# Reading a Binder Interface on Group 1 Truncated Hemoglobin

The target is group 1 truncated hemoglobin from a Myxococcales bacterium.

Target sequence: MSQTIYDKYGFDAISTIVHDFYGRVLKCDVTAPYFKGYNMERIIKHQTEFLCMLLGGPAKYKGRELEMAHRNLAISEEAFDEVADLLDETLEDHGLTDDEREAVIGAVGATRGVIVRET

Starting binder, the first baseline: MISFLSFLSFIAAKLRKNPTAESFKEGKKEFEEYKKSGIAYLEEAAKKNPGEAEEYKENLDFFKKRTDDYLELFEDALDSGNYKGFLFIMRLLF

A model of the two together, with the target as the first chain:
């Protein structure tokens, strides 16, 4: 099957998921304070574009000169754990299959694995 | 030219050690210089590799957009004083 998650669901569905996800993030006491003072429409747009790219959409980031090998481990803070849970719940509520949710979470987790954990 | 993700890691580590208006103003300036250097690098690479010029143009457009998104995040941090939020959001976006 050559159909990507982006091909199956399209931009509008992914944008709706990201809007819903950040709506939940902003209502959650653990995560909401981190976003105070930030332009949420810009953040949502940025994340939608990035997620579309990860899921097979037309926008591409090659990163040949800008890519680093996987250097970071899973984020362990309570707030990041809650963000991951909210994303998984949002994907499930929008009808993604177990395999599709695993693929999205895996793709997002791989990119976070490039970010150096502060220790 | 260091990679974008290595640069982000470096900046995040510096800002985490000393999250102040002064360090964020300096960090924003460092990010602006990184953007300039990255643009120059990609433009030169496109000239040296004409068979890949379209690929380099796509990379350049993406690089500009990503770096602008982070510069706007810096502005929000400086305007609000929410430096912890910047560091948290930076770890989410990419």
């Amino acid at each position: 099957m050559s159909q990507t998650i982006y091909d199956k669901y399209g931009f509008d569905a992914i944008s709706t998921i990201v809007h819903d996800f950040y709506g939940r993030v902003l209502k959650c006491d653990v995560t909401a304070p981190y976003f105070k003072g930030y332009n949420m429409e810009r953040i949502i747009k940025h994340q939608t574009e990035f997620l579309c790219m990860l899921l097979g959409g037309p926008a591409k980031y090659k990163g040949r000169e800008l890519e680093m090998a996987h250097r970071n481990l899973a984020i362990s803070e309570e707030a990041f754990d809650e963000v991951a849970d909210l994303l998984d719940e949002t994907l499930e509520d929008h009808g993604l299959t177990d395999d599709e949710r695993e693929a999205v979470i895996g793709a997002v987790g791989a990119t976070r694995g490039v970010i150096v954990r502060e220790t | 030219m260091i990679s974008f993700l290595s640069f982000l890691s470096f900046i995040a580590a510096k800002l985490r050690k000393n999250p102040t208006a002064e360090s964020f103003k300096e960090g924003k300036k460092e990010f602006e210089e990184y953007k300039k250097s990255g643009i120059a690098y990609l433009e030169e690479a496109a000239k040296k590799n004409p068979g890949e010029a379209e690929e380099y143009k796509e990379n350049l457009d993406f690089f500009k957009k990503r770096t602008d998104d982070y510069l706007e995040l810096f502005e929000d941090a400086l305007d609000s004083g929410n430096y912890k939020g910047f560091l948290f959001i930076m770890r989410l976006l990419f």

The structures and binding effects described here are all computed predictions; none has been measured.

## 1. Arg16, Glu72 and Asn82

What should follow from Arg16 to Ile, Glu72 to Tyr and Asn82 to Leu? In the baseline, helix 1's Arg16 has no steady contact. Helix 3's Glu72 forms a salt bridge with target Arg42, and loop residue Asn82 hydrogen-bonds through its side chain to the backbone of target Pro33 and Lys36.

Predicted affinity is far lower, and the baseline stays. No dependable pose emerges, so new contacts cannot be read. Probably the loss of Glu72's charge and Asn82's polar group both hurt, though their shares are unknown.

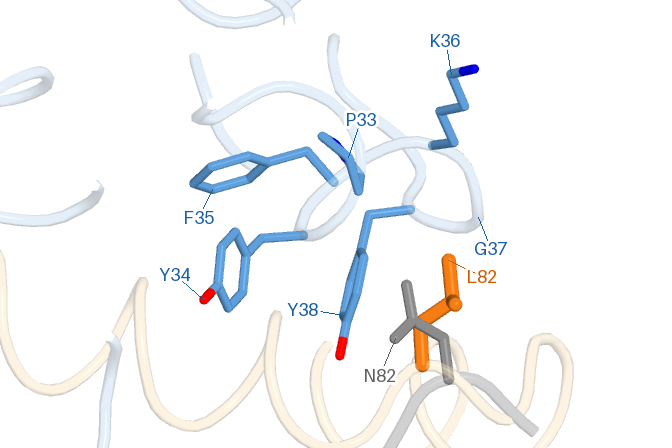
Close-up of Asn82 to Leu, with the old side chain gray, the new one orange and target residues Pro33, Tyr34, Phe35, Lys36, Gly37 and Tyr38 blue. Only one of the repeated predictions is pictured each time, with dashes for its possible hydrogen bonds; some don't hold up in repeat predictions, and the text doesn't count them.

## 2. Phe63, Ala77 and Leu92

Can a candidate take Phe63 to Tyr, Ala77 to Thr and Leu92 to Glu? Phe63 makes no steady contact, Ala77 packs on target Tyr38, and helix 4's Leu92 sits against target Phe35 and Phe80.

The calculation strongly disfavors it, and the baseline stands. Thr77 gains a hydrogen bond to Tyr38, but Glu92 keeps only Phe80. A likely reason is that a charged side chain suits this aromatic surface poorly.

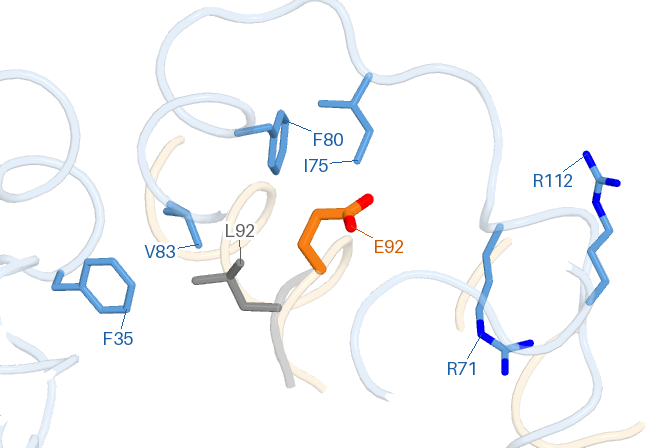
Close-up of Leu92 to Glu beside target residues Phe35, Arg71, Ile75, Phe80, Val83 and Arg112.

## 3. Phe63, Ser80, Arg91 and Phe94

How much do Phe63 to Tyr, Ser80 to Ala, Arg91 to Gln and Phe94 to Tyr matter together? Ser80 packs on target Gly37, Arg91 pairs with target Glu77 and lies on Phe80, and Phe94, at the chain's end, rests on target Phe50.

Computed binding hardly moves, so the baseline is kept. Ala80 still meets Gly37, Gln91 swaps its salt bridge for packing on target Leu73, Phe80 and Ile115, and Tyr94 shifts to Met68. Perhaps the new packing offsets the lost charge pair.

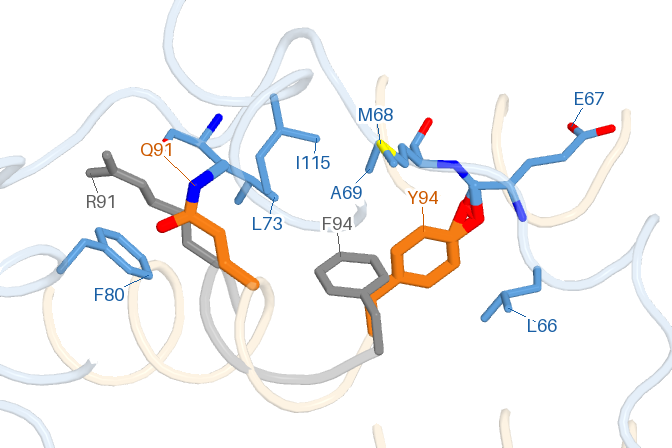
Close-up of Arg91 to Gln and Phe94 to Tyr, with target residues Leu66, Glu67, Met68, Ala69, Leu73, Phe80 and Ile115.

## 4. Leu5, Asp76 and Phe88

What do Leu5 to Ile, Asp76 to Gln and Phe88 to Tyr do? Leu5 only grazes the target. Asp76 hydrogen-bonds to the backbone of target Asn39 and forms a salt bridge with Arg42. Phe88, in helix 4, fills a pocket of target Tyr34, Phe35, Ala79, Phe80 and Val83.

Predicted affinity is lower, and the baseline remains. Gln76 keeps the hydrogen bond but, being neutral, cannot keep the salt bridge. Tyr88 loses Phe80, so either change may contribute.

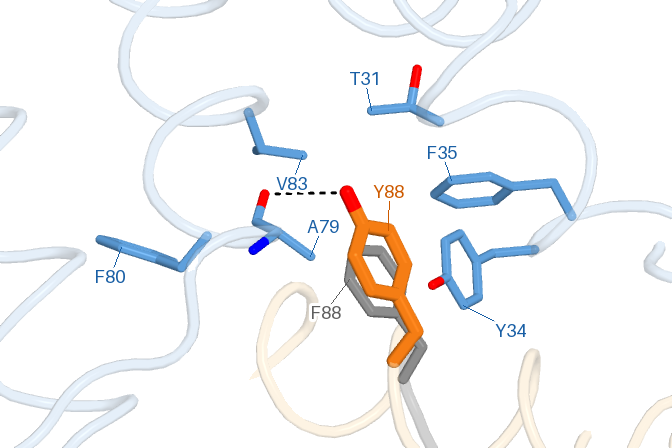
Close-up of Phe88 to Tyr with target residues Thr31, Tyr34, Phe35, Ala79, Phe80 and Val83.

## 5. Arg16, Glu52, Lys65 and Gly85

Does the interface survive Arg16 to Gln, Glu52 to Ser, Lys65 to Asn and Gly85 to Pro? Arg16 and Glu52 have no steady contacts. Lys65 pairs with target Glu49 but lies near the like-charged Lys45, and helix 4's Gly85 lightly brushes target Tyr34 and Tyr38.

Computed binding goes down sharply, leaving the baseline in place. The predicted pose is too uncertain to interpret. Proline's rigid backbone in a helix is one plausible culprit; Lys65's lost charge is another.

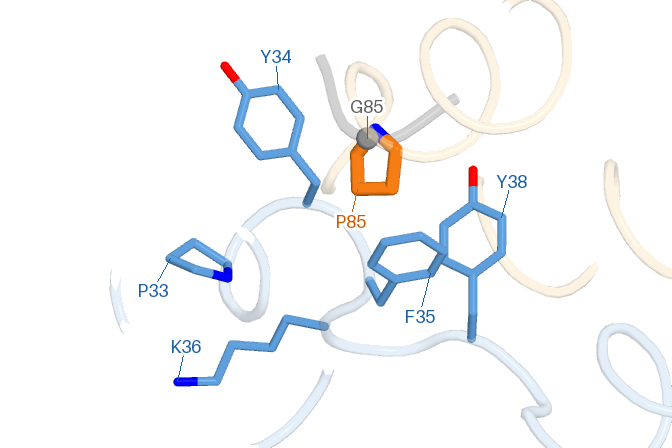
Close-up of Gly85 to Pro with target residues Pro33, Tyr34, Phe35, Lys36 and Tyr38.

## 6. Lys65, Arg66 and Phe88

What if Lys65 becomes Arg, Arg66 becomes Phe and Phe88 becomes Leu? Lys65 still pairs with target Glu49, Arg66 packs on target Phe50, and Phe88 occupies its pocket of five residues.

This candidate is favored by the calculation and becomes the baseline, carrying all three substitutions. Arg65 holds the Glu49 salt bridge, Phe66 covers both His46 and Phe50, and Leu88 touches Tyr34, Phe35, Glu77 and Phe80. An aromatic ring at 66 plausibly suits its aromatic neighbors, but the three effects are not separated.

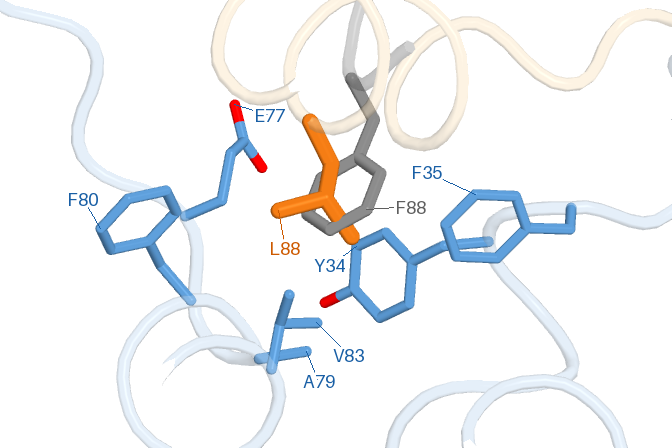
Close-up of Phe88 to Leu with target residues Tyr34, Phe35, Glu77, Ala79, Phe80 and Val83.

## 7. Ala12, Arg16, Phe66 and Ala77

Would Ala12 to Val, Arg16 to Gln, Phe66 to Lys and Ala77 to Leu add anything? Ala12 barely meets target Ile75, Arg16 now hydrogen-bonds to the backbone of target Ser76, Phe66 packs on His46 and Phe50, and Ala77 lies on Tyr38.

Predicted affinity is lower, so the baseline is unchanged. Val12 gains target Leu73 and Gln16 finds the backbone of Asn72 and Ala74, yet Lys66 scarcely reaches Phe50 and Leu77 only grazes Tyr38. Trading an aromatic for a charge at 66 is a likely part of the cost.

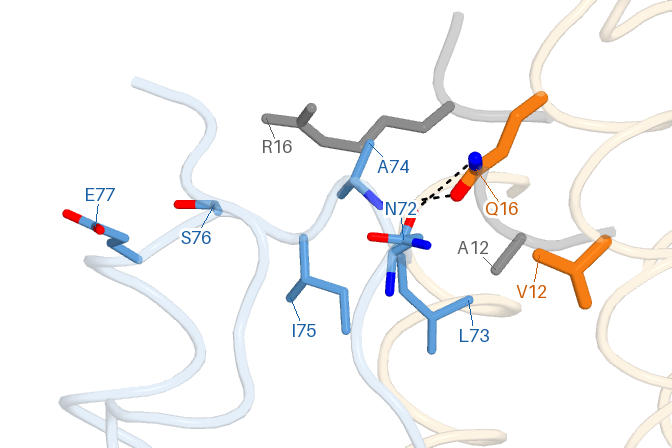
Close-up of Arg16 to Gln and Ala12 to Val with target residues Asn72, Leu73, Ala74, Ile75, Ser76 and Glu77.

## 8. Phe4, Leu5, Thr67 and Phe94

Can the binder give up hydrophobic bulk through Phe4 to Leu, Leu5 to Pro, Thr67 to Ser and Phe94 to Asn? Phe4 and Thr67 have no steady contacts, Leu5 packs on target Glu67 and Met68, and Phe94 on target Leu73.

Computed binding goes up, and all four substitutions join the baseline. Pro5 has no steady contact, while Leu4 and Asn94 touch only lightly. Elsewhere, binder Tyr70 gains a hydrogen bond to target His46. The contacts do not otherwise explain the gain.

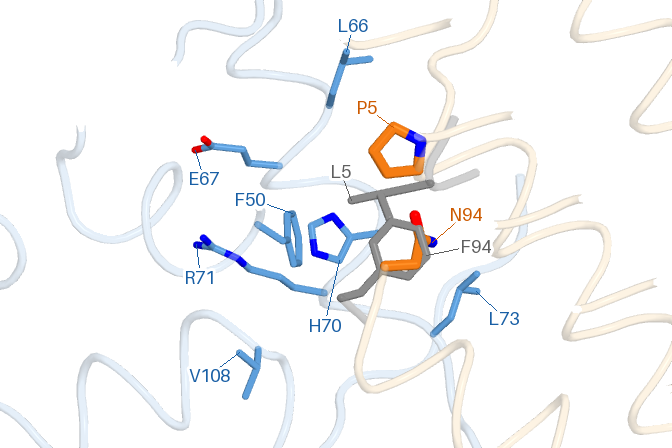
Close-up of Leu5 to Pro and Phe94 to Asn with target residues Phe50, Leu66, Glu67, His70, Arg71, Leu73 and Val108.

## 9. Glu55, Arg65, Phe66 and Ile89

How does the interface take Glu55 to Tyr, Arg65 to His, Phe66 to Gln and Ile89 to Trp? Glu55 barely meets target Lys62, Arg65 pairs with Glu49, Phe66 packs on His46, Glu49 and Phe50, and Ile89 lies among Phe35, Tyr38 and Ile43.

It takes them badly: predicted affinity is far lower, and the baseline stays. His65 and Gln66 make hydrogen bonds to Glu49 and His46, but Gln66 loses its packing. Trp89 keeps Ile89's contacts, so the loss of the ring at 66 is the more visible clue.

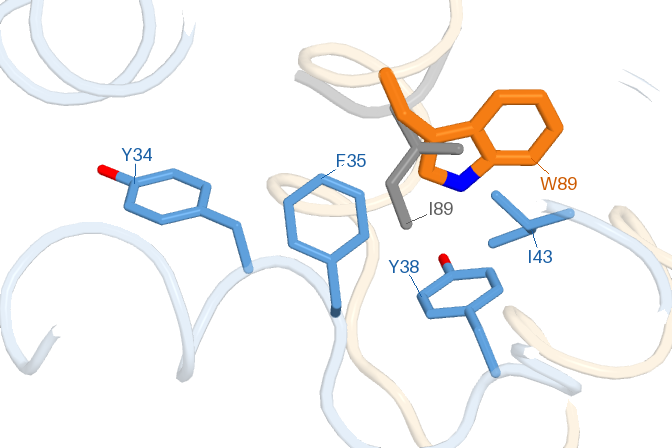
Close-up of Ile89 to Trp with target residues Tyr34, Phe35, Tyr38 and Ile43.

## 10. Ser9, Glu72 and Leu88

Is anything gained by Ser9 to Asp, Glu72 to Gln and Leu88 to Phe? Ser9 packs on target Leu73. Glu72 hydrogen-bonds to target Asn39 and forms a salt bridge with Arg42, and Leu88 sits in the Tyr34, Phe35, Ala79, Phe80 and Val83 pocket.

The calculation disfavors this candidate, and the baseline holds. Phe88 touches the same five residues, whereas neutral Gln72 keeps only packing on Arg42. The missing charge is a reasonable suspect.

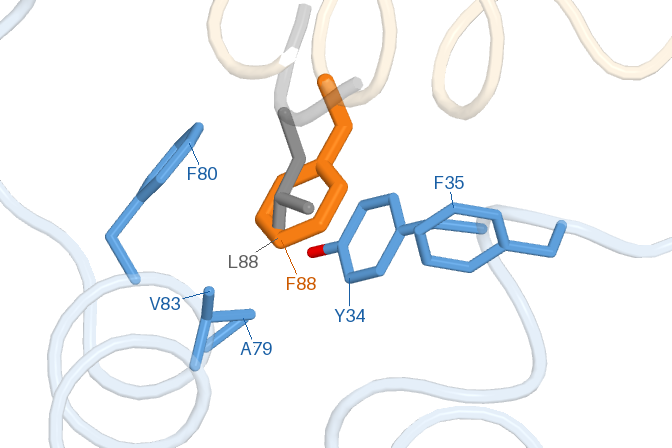
Close-up of Leu88 to Phe with target residues Tyr34, Phe35, Ala79, Phe80 and Val83.

## 11. Arg16, Phe66, Ala77 and Asn94

What happens with Arg16 to Asp, Phe66 to Gln, Ala77 to Glu and Asn94 to Glu? Arg16 packs on target Ile75, Phe66 on His46, Glu49 and Phe50, and Ala77 on Tyr38; Asn94 skims Phe50 and His70.

Computed binding drops far below the baseline, which stays. With no trustworthy pose, the new contacts are unknown. Losing the ring at 66 may again contribute, but three added acids cloud the picture.

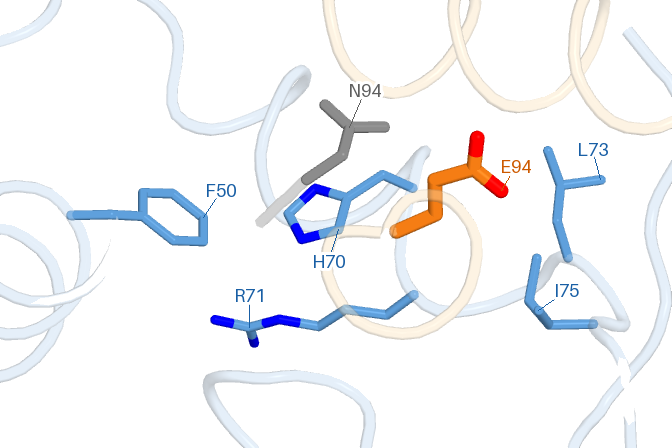
Close-up of Asn94 to Glu, laid onto the earlier design's pose, with target residues Phe50, His70, Arg71, Leu73 and Ile75.

## 12. Lys17, Glu58 and Arg91

Does an aromatic residue help at 91, when Arg91 to Tyr comes with Lys17 to Ser and Glu58 to Asp? Arg91 packs on target Phe80, Glu58 just reaches Lys60, and Lys17 touches nothing steadily.

There is little to choose between candidate and baseline, so the baseline remains. Tyr91 adds packing on target Gly109, Ala110 and Ile115, plus a hydrogen bond to Gly109's backbone. Meanwhile Glu72 loses its hydrogen bond to Asn39, which may cancel some of the benefit.

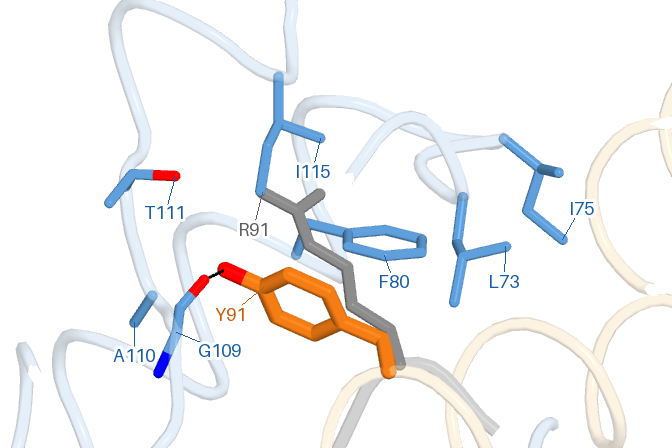
Close-up of Arg91 to Tyr with target residues Leu73, Ile75, Phe80, Gly109, Ala110, Thr111 and Ile115.

## 13. Leu4, Asn59 and Leu88

Can polar groups replace existing contacts through Leu4 to Thr, Asn59 to His and Leu88 to His? Leu4 brushes target Tyr61 and Leu66, Asn59 packs on Tyr61 and hydrogen-bonds to Lys62's backbone, and Leu88 fills its five-residue pocket.

Predicted affinity is far lower; the baseline stays. The binder shifts on the target. Thr4 and His59 both hydrogen-bond to Glu67, but His88 keeps only Tyr34 and Phe35, and Phe66 loses His46 and Phe50. A polar ring probably fits the greasy pocket at 88 poorly.

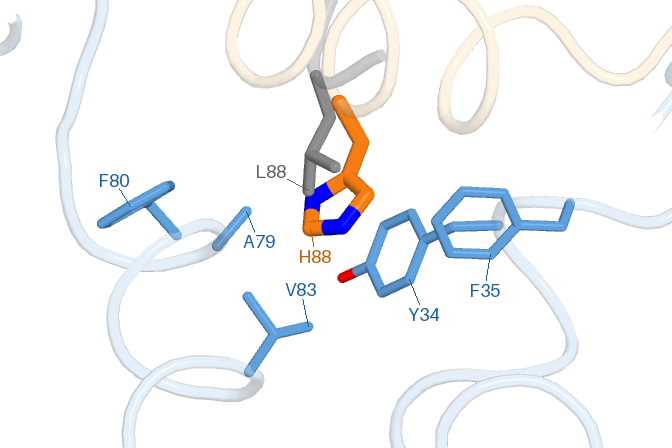
Close-up of Leu88 to His with target residues Tyr34, Phe35, Ala79, Phe80 and Val83.

## 14. Lys17, Phe66, Asp68 and Leu92

What comes of Lys17 to Trp, Phe66 to Asn, Asp68 to Tyr and Leu92 to Val? Lys17 has no steady contact, Asp68 barely nears target Arg42, Phe66 packs on His46, Glu49 and Phe50, and Leu92 on Phe80 and Val83.

Computed binding goes down, and the baseline is retained. Trp17 and Tyr68 add nothing steady. Asn66 only grazes His46, and Val92 keeps Val83 but not Phe80. Smaller side chains at 66 and 92 likely leave less hydrophobic contact.

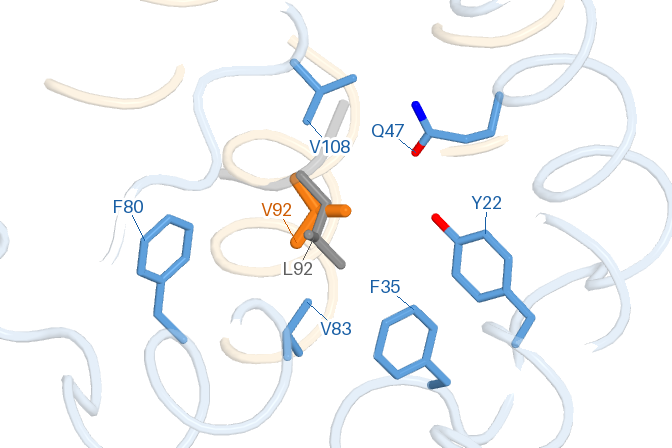
Close-up of Leu92 to Val with target residues Tyr22, Phe35, Gln47, Phe80, Val83 and Val108.

## 15. Ala77, Asn82 and Leu87

Will the binder accept Ala77 to Val, Asn82 to Trp and Leu87 to Glu? Ala77 packs on target Tyr38, and Asn82's side chain hydrogen-bonds to the backbone of Pro33, Tyr34 and Lys36. Leu87 has no steady target contact.

This candidate is strongly disfavored by the calculation, so the baseline stands. Its pose cannot be trusted. Trp82 is far bulkier than Asn and cannot reproduce its set of hydrogen bonds, a likely but unisolated cause.

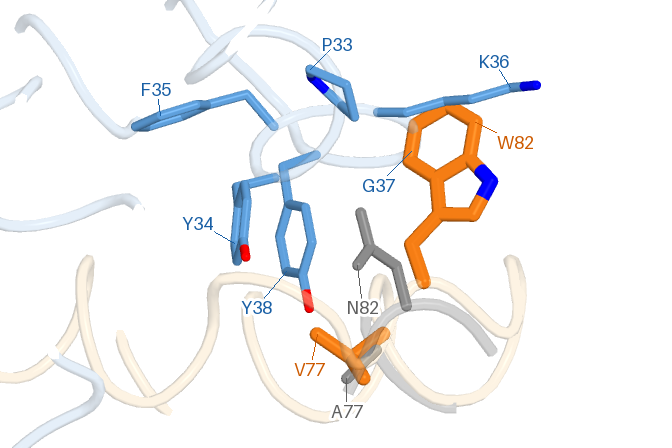
Close-up of Asn82 to Trp and Ala77 to Val, laid onto the earlier design's pose, with target residues Pro33, Tyr34, Phe35, Lys36, Gly37 and Tyr38.

## 16. Arg16, Phe62, Asp68 and Leu73

How sensitive is binding to Arg16 to Glu, Phe62 to Leu, Asp68 to Glu and Leu73 to Ile? Arg16 packs on target Ile75, Phe62 on Met53 and Tyr61, and binder Leu73 on Tyr38 and Ile43; Asp68 barely nears Arg42.

Predicted affinity is essentially unchanged, and the baseline is kept. Glu16 gains target Leu73 and hydrogen bonds to the backbone of Ala74 and Ile75. Leu62 loses Met53 and Ile73 loses Ile43. These gains and losses may balance.

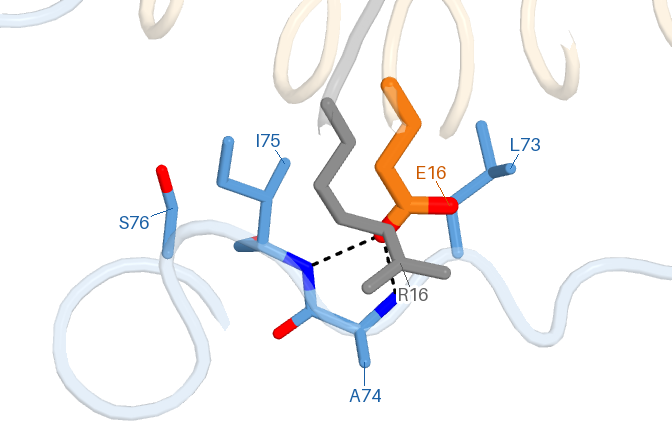
Close-up of Arg16 to Glu with target residues Leu73, Ala74, Ile75 and Ser76.

## 17. Tyr34, Asp68 and Leu88

What changes with binder Tyr34 to Phe, Asp68 to Glu and Leu88 to Phe? The binder's Tyr34 has no steady contact, Asp68 has only a faint one, and Leu88 sits in its usual pocket.

Computed binding goes down, leaving the baseline as it was. Phe88 again touches the same five target residues, but Leu92 loses Val83 and its backbone hydrogen bond to Gln47. Perhaps the larger ring disturbs its surroundings; the direct contacts at 88 do not show why.

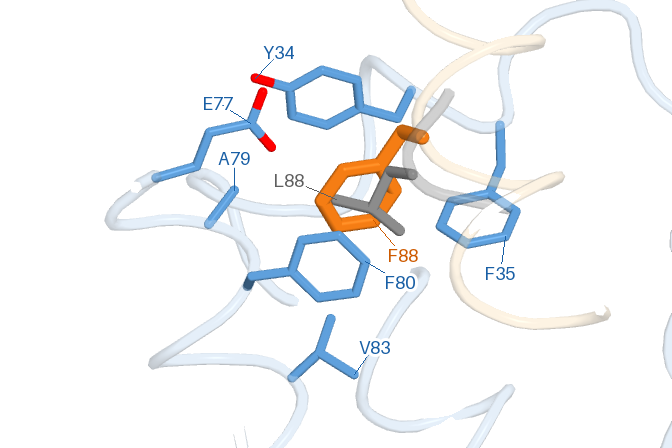
Close-up of Leu88 to Phe with target residues Tyr34, Phe35, Glu77, Ala79, Phe80 and Val83.

## 18. Ser3, Tyr56 and Asn94

Do Ser3 to Pro, Tyr56 to His and Asn94 to Gln matter at the edges? Ser3 and Tyr56 have no steady contacts, and Asn94 skims target Phe50 and His70.

The calculation finds almost no difference, and the baseline stays. Pro3 grazes target Glu67, His56 remains unengaged, and Gln94 makes a backbone hydrogen bond to Arg71. With so little contact at stake, a small effect is unsurprising.

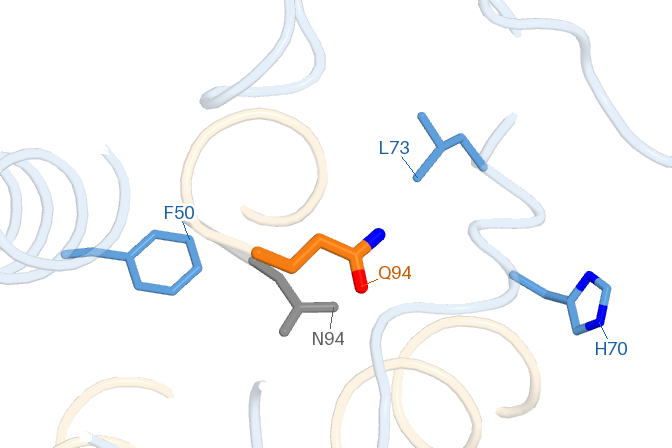
Close-up of Asn94 to Gln with target residues Phe50, His70 and Leu73.

## 19. Ser9, Asn59 and Phe62

Finally, what do Ser9 to Ala, Asn59 to Glu and Phe62 to Trp offer? Ser9 packs on target Leu73, Asn59 packs on Tyr61 and hydrogen-bonds to Lys62's backbone, and Phe62 packs on Met53 and Tyr61.

Predicted affinity is higher, and all three substitutions enter the baseline. Ala9 moves to Glu67, Glu59 forms a salt bridge with Lys62, and Trp62 adds Lys60, including a hydrogen bond to its backbone. Opposite charges at 59 and a larger aromatic surface at 62 plausibly help, though neither is tested alone.

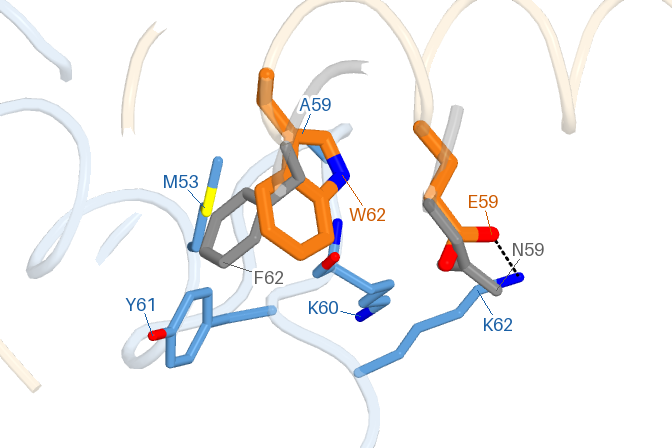
Close-up of Phe62 to Trp and Asn59 to Glu with target residues Met53, Ala59, Lys60, Tyr61 and Lys62.

## The best design and what the target wants

This last candidate is the best overall, with predicted affinity far higher than the starting design's.

Final binder: MISLPSFLAFIAAKLRKNPTAESFKEGKKEFEEYKKSGIAYLEEAAKKNPGEAEEYKEELDWFKRFSDDYLELFEDALDSGNYKGFLLIMRLLN

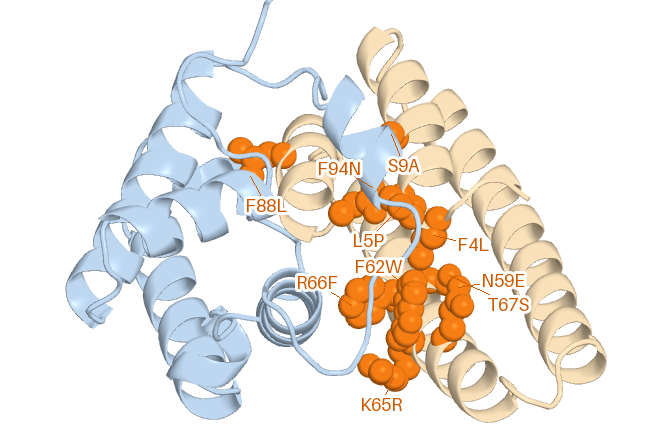
The whole final complex, with the target pale blue, the binder pale orange and the side chains that differ from the start shown as orange spheres.

The predictions favor a hydrophobic core flanked by matched charges. At 66, Phe covers target His46 and Phe50; Lys, Gln and Asn all appear in weaker candidates. At 88, Leu suits the Tyr34 and Phe35 pocket better than the candidates carrying Tyr, Phe or His suggest those would. Leu92 is best left hydrophobic and full-sized, and Trp62 works well beside Tyr61.

Around that core, acids at 72 and 76 face Arg42 and Asn39, Glu59 meets Lys62, and Arg65 meets Glu49. Asn82 deserves protection, since both replacements come with a collapse in prediction. Small Ala77 also looks worth keeping: every candidate that changes it does worse.

Positions 91 and 94 appear more tolerant, though Glu94 occurs in a failed candidate. Things to avoid are charge or polarity in the hydrophobic pockets, neutral replacements for paired acids, and proline at 85. Because substitutions are always tested in groups, these remain well-supported suspicions, not isolated effects.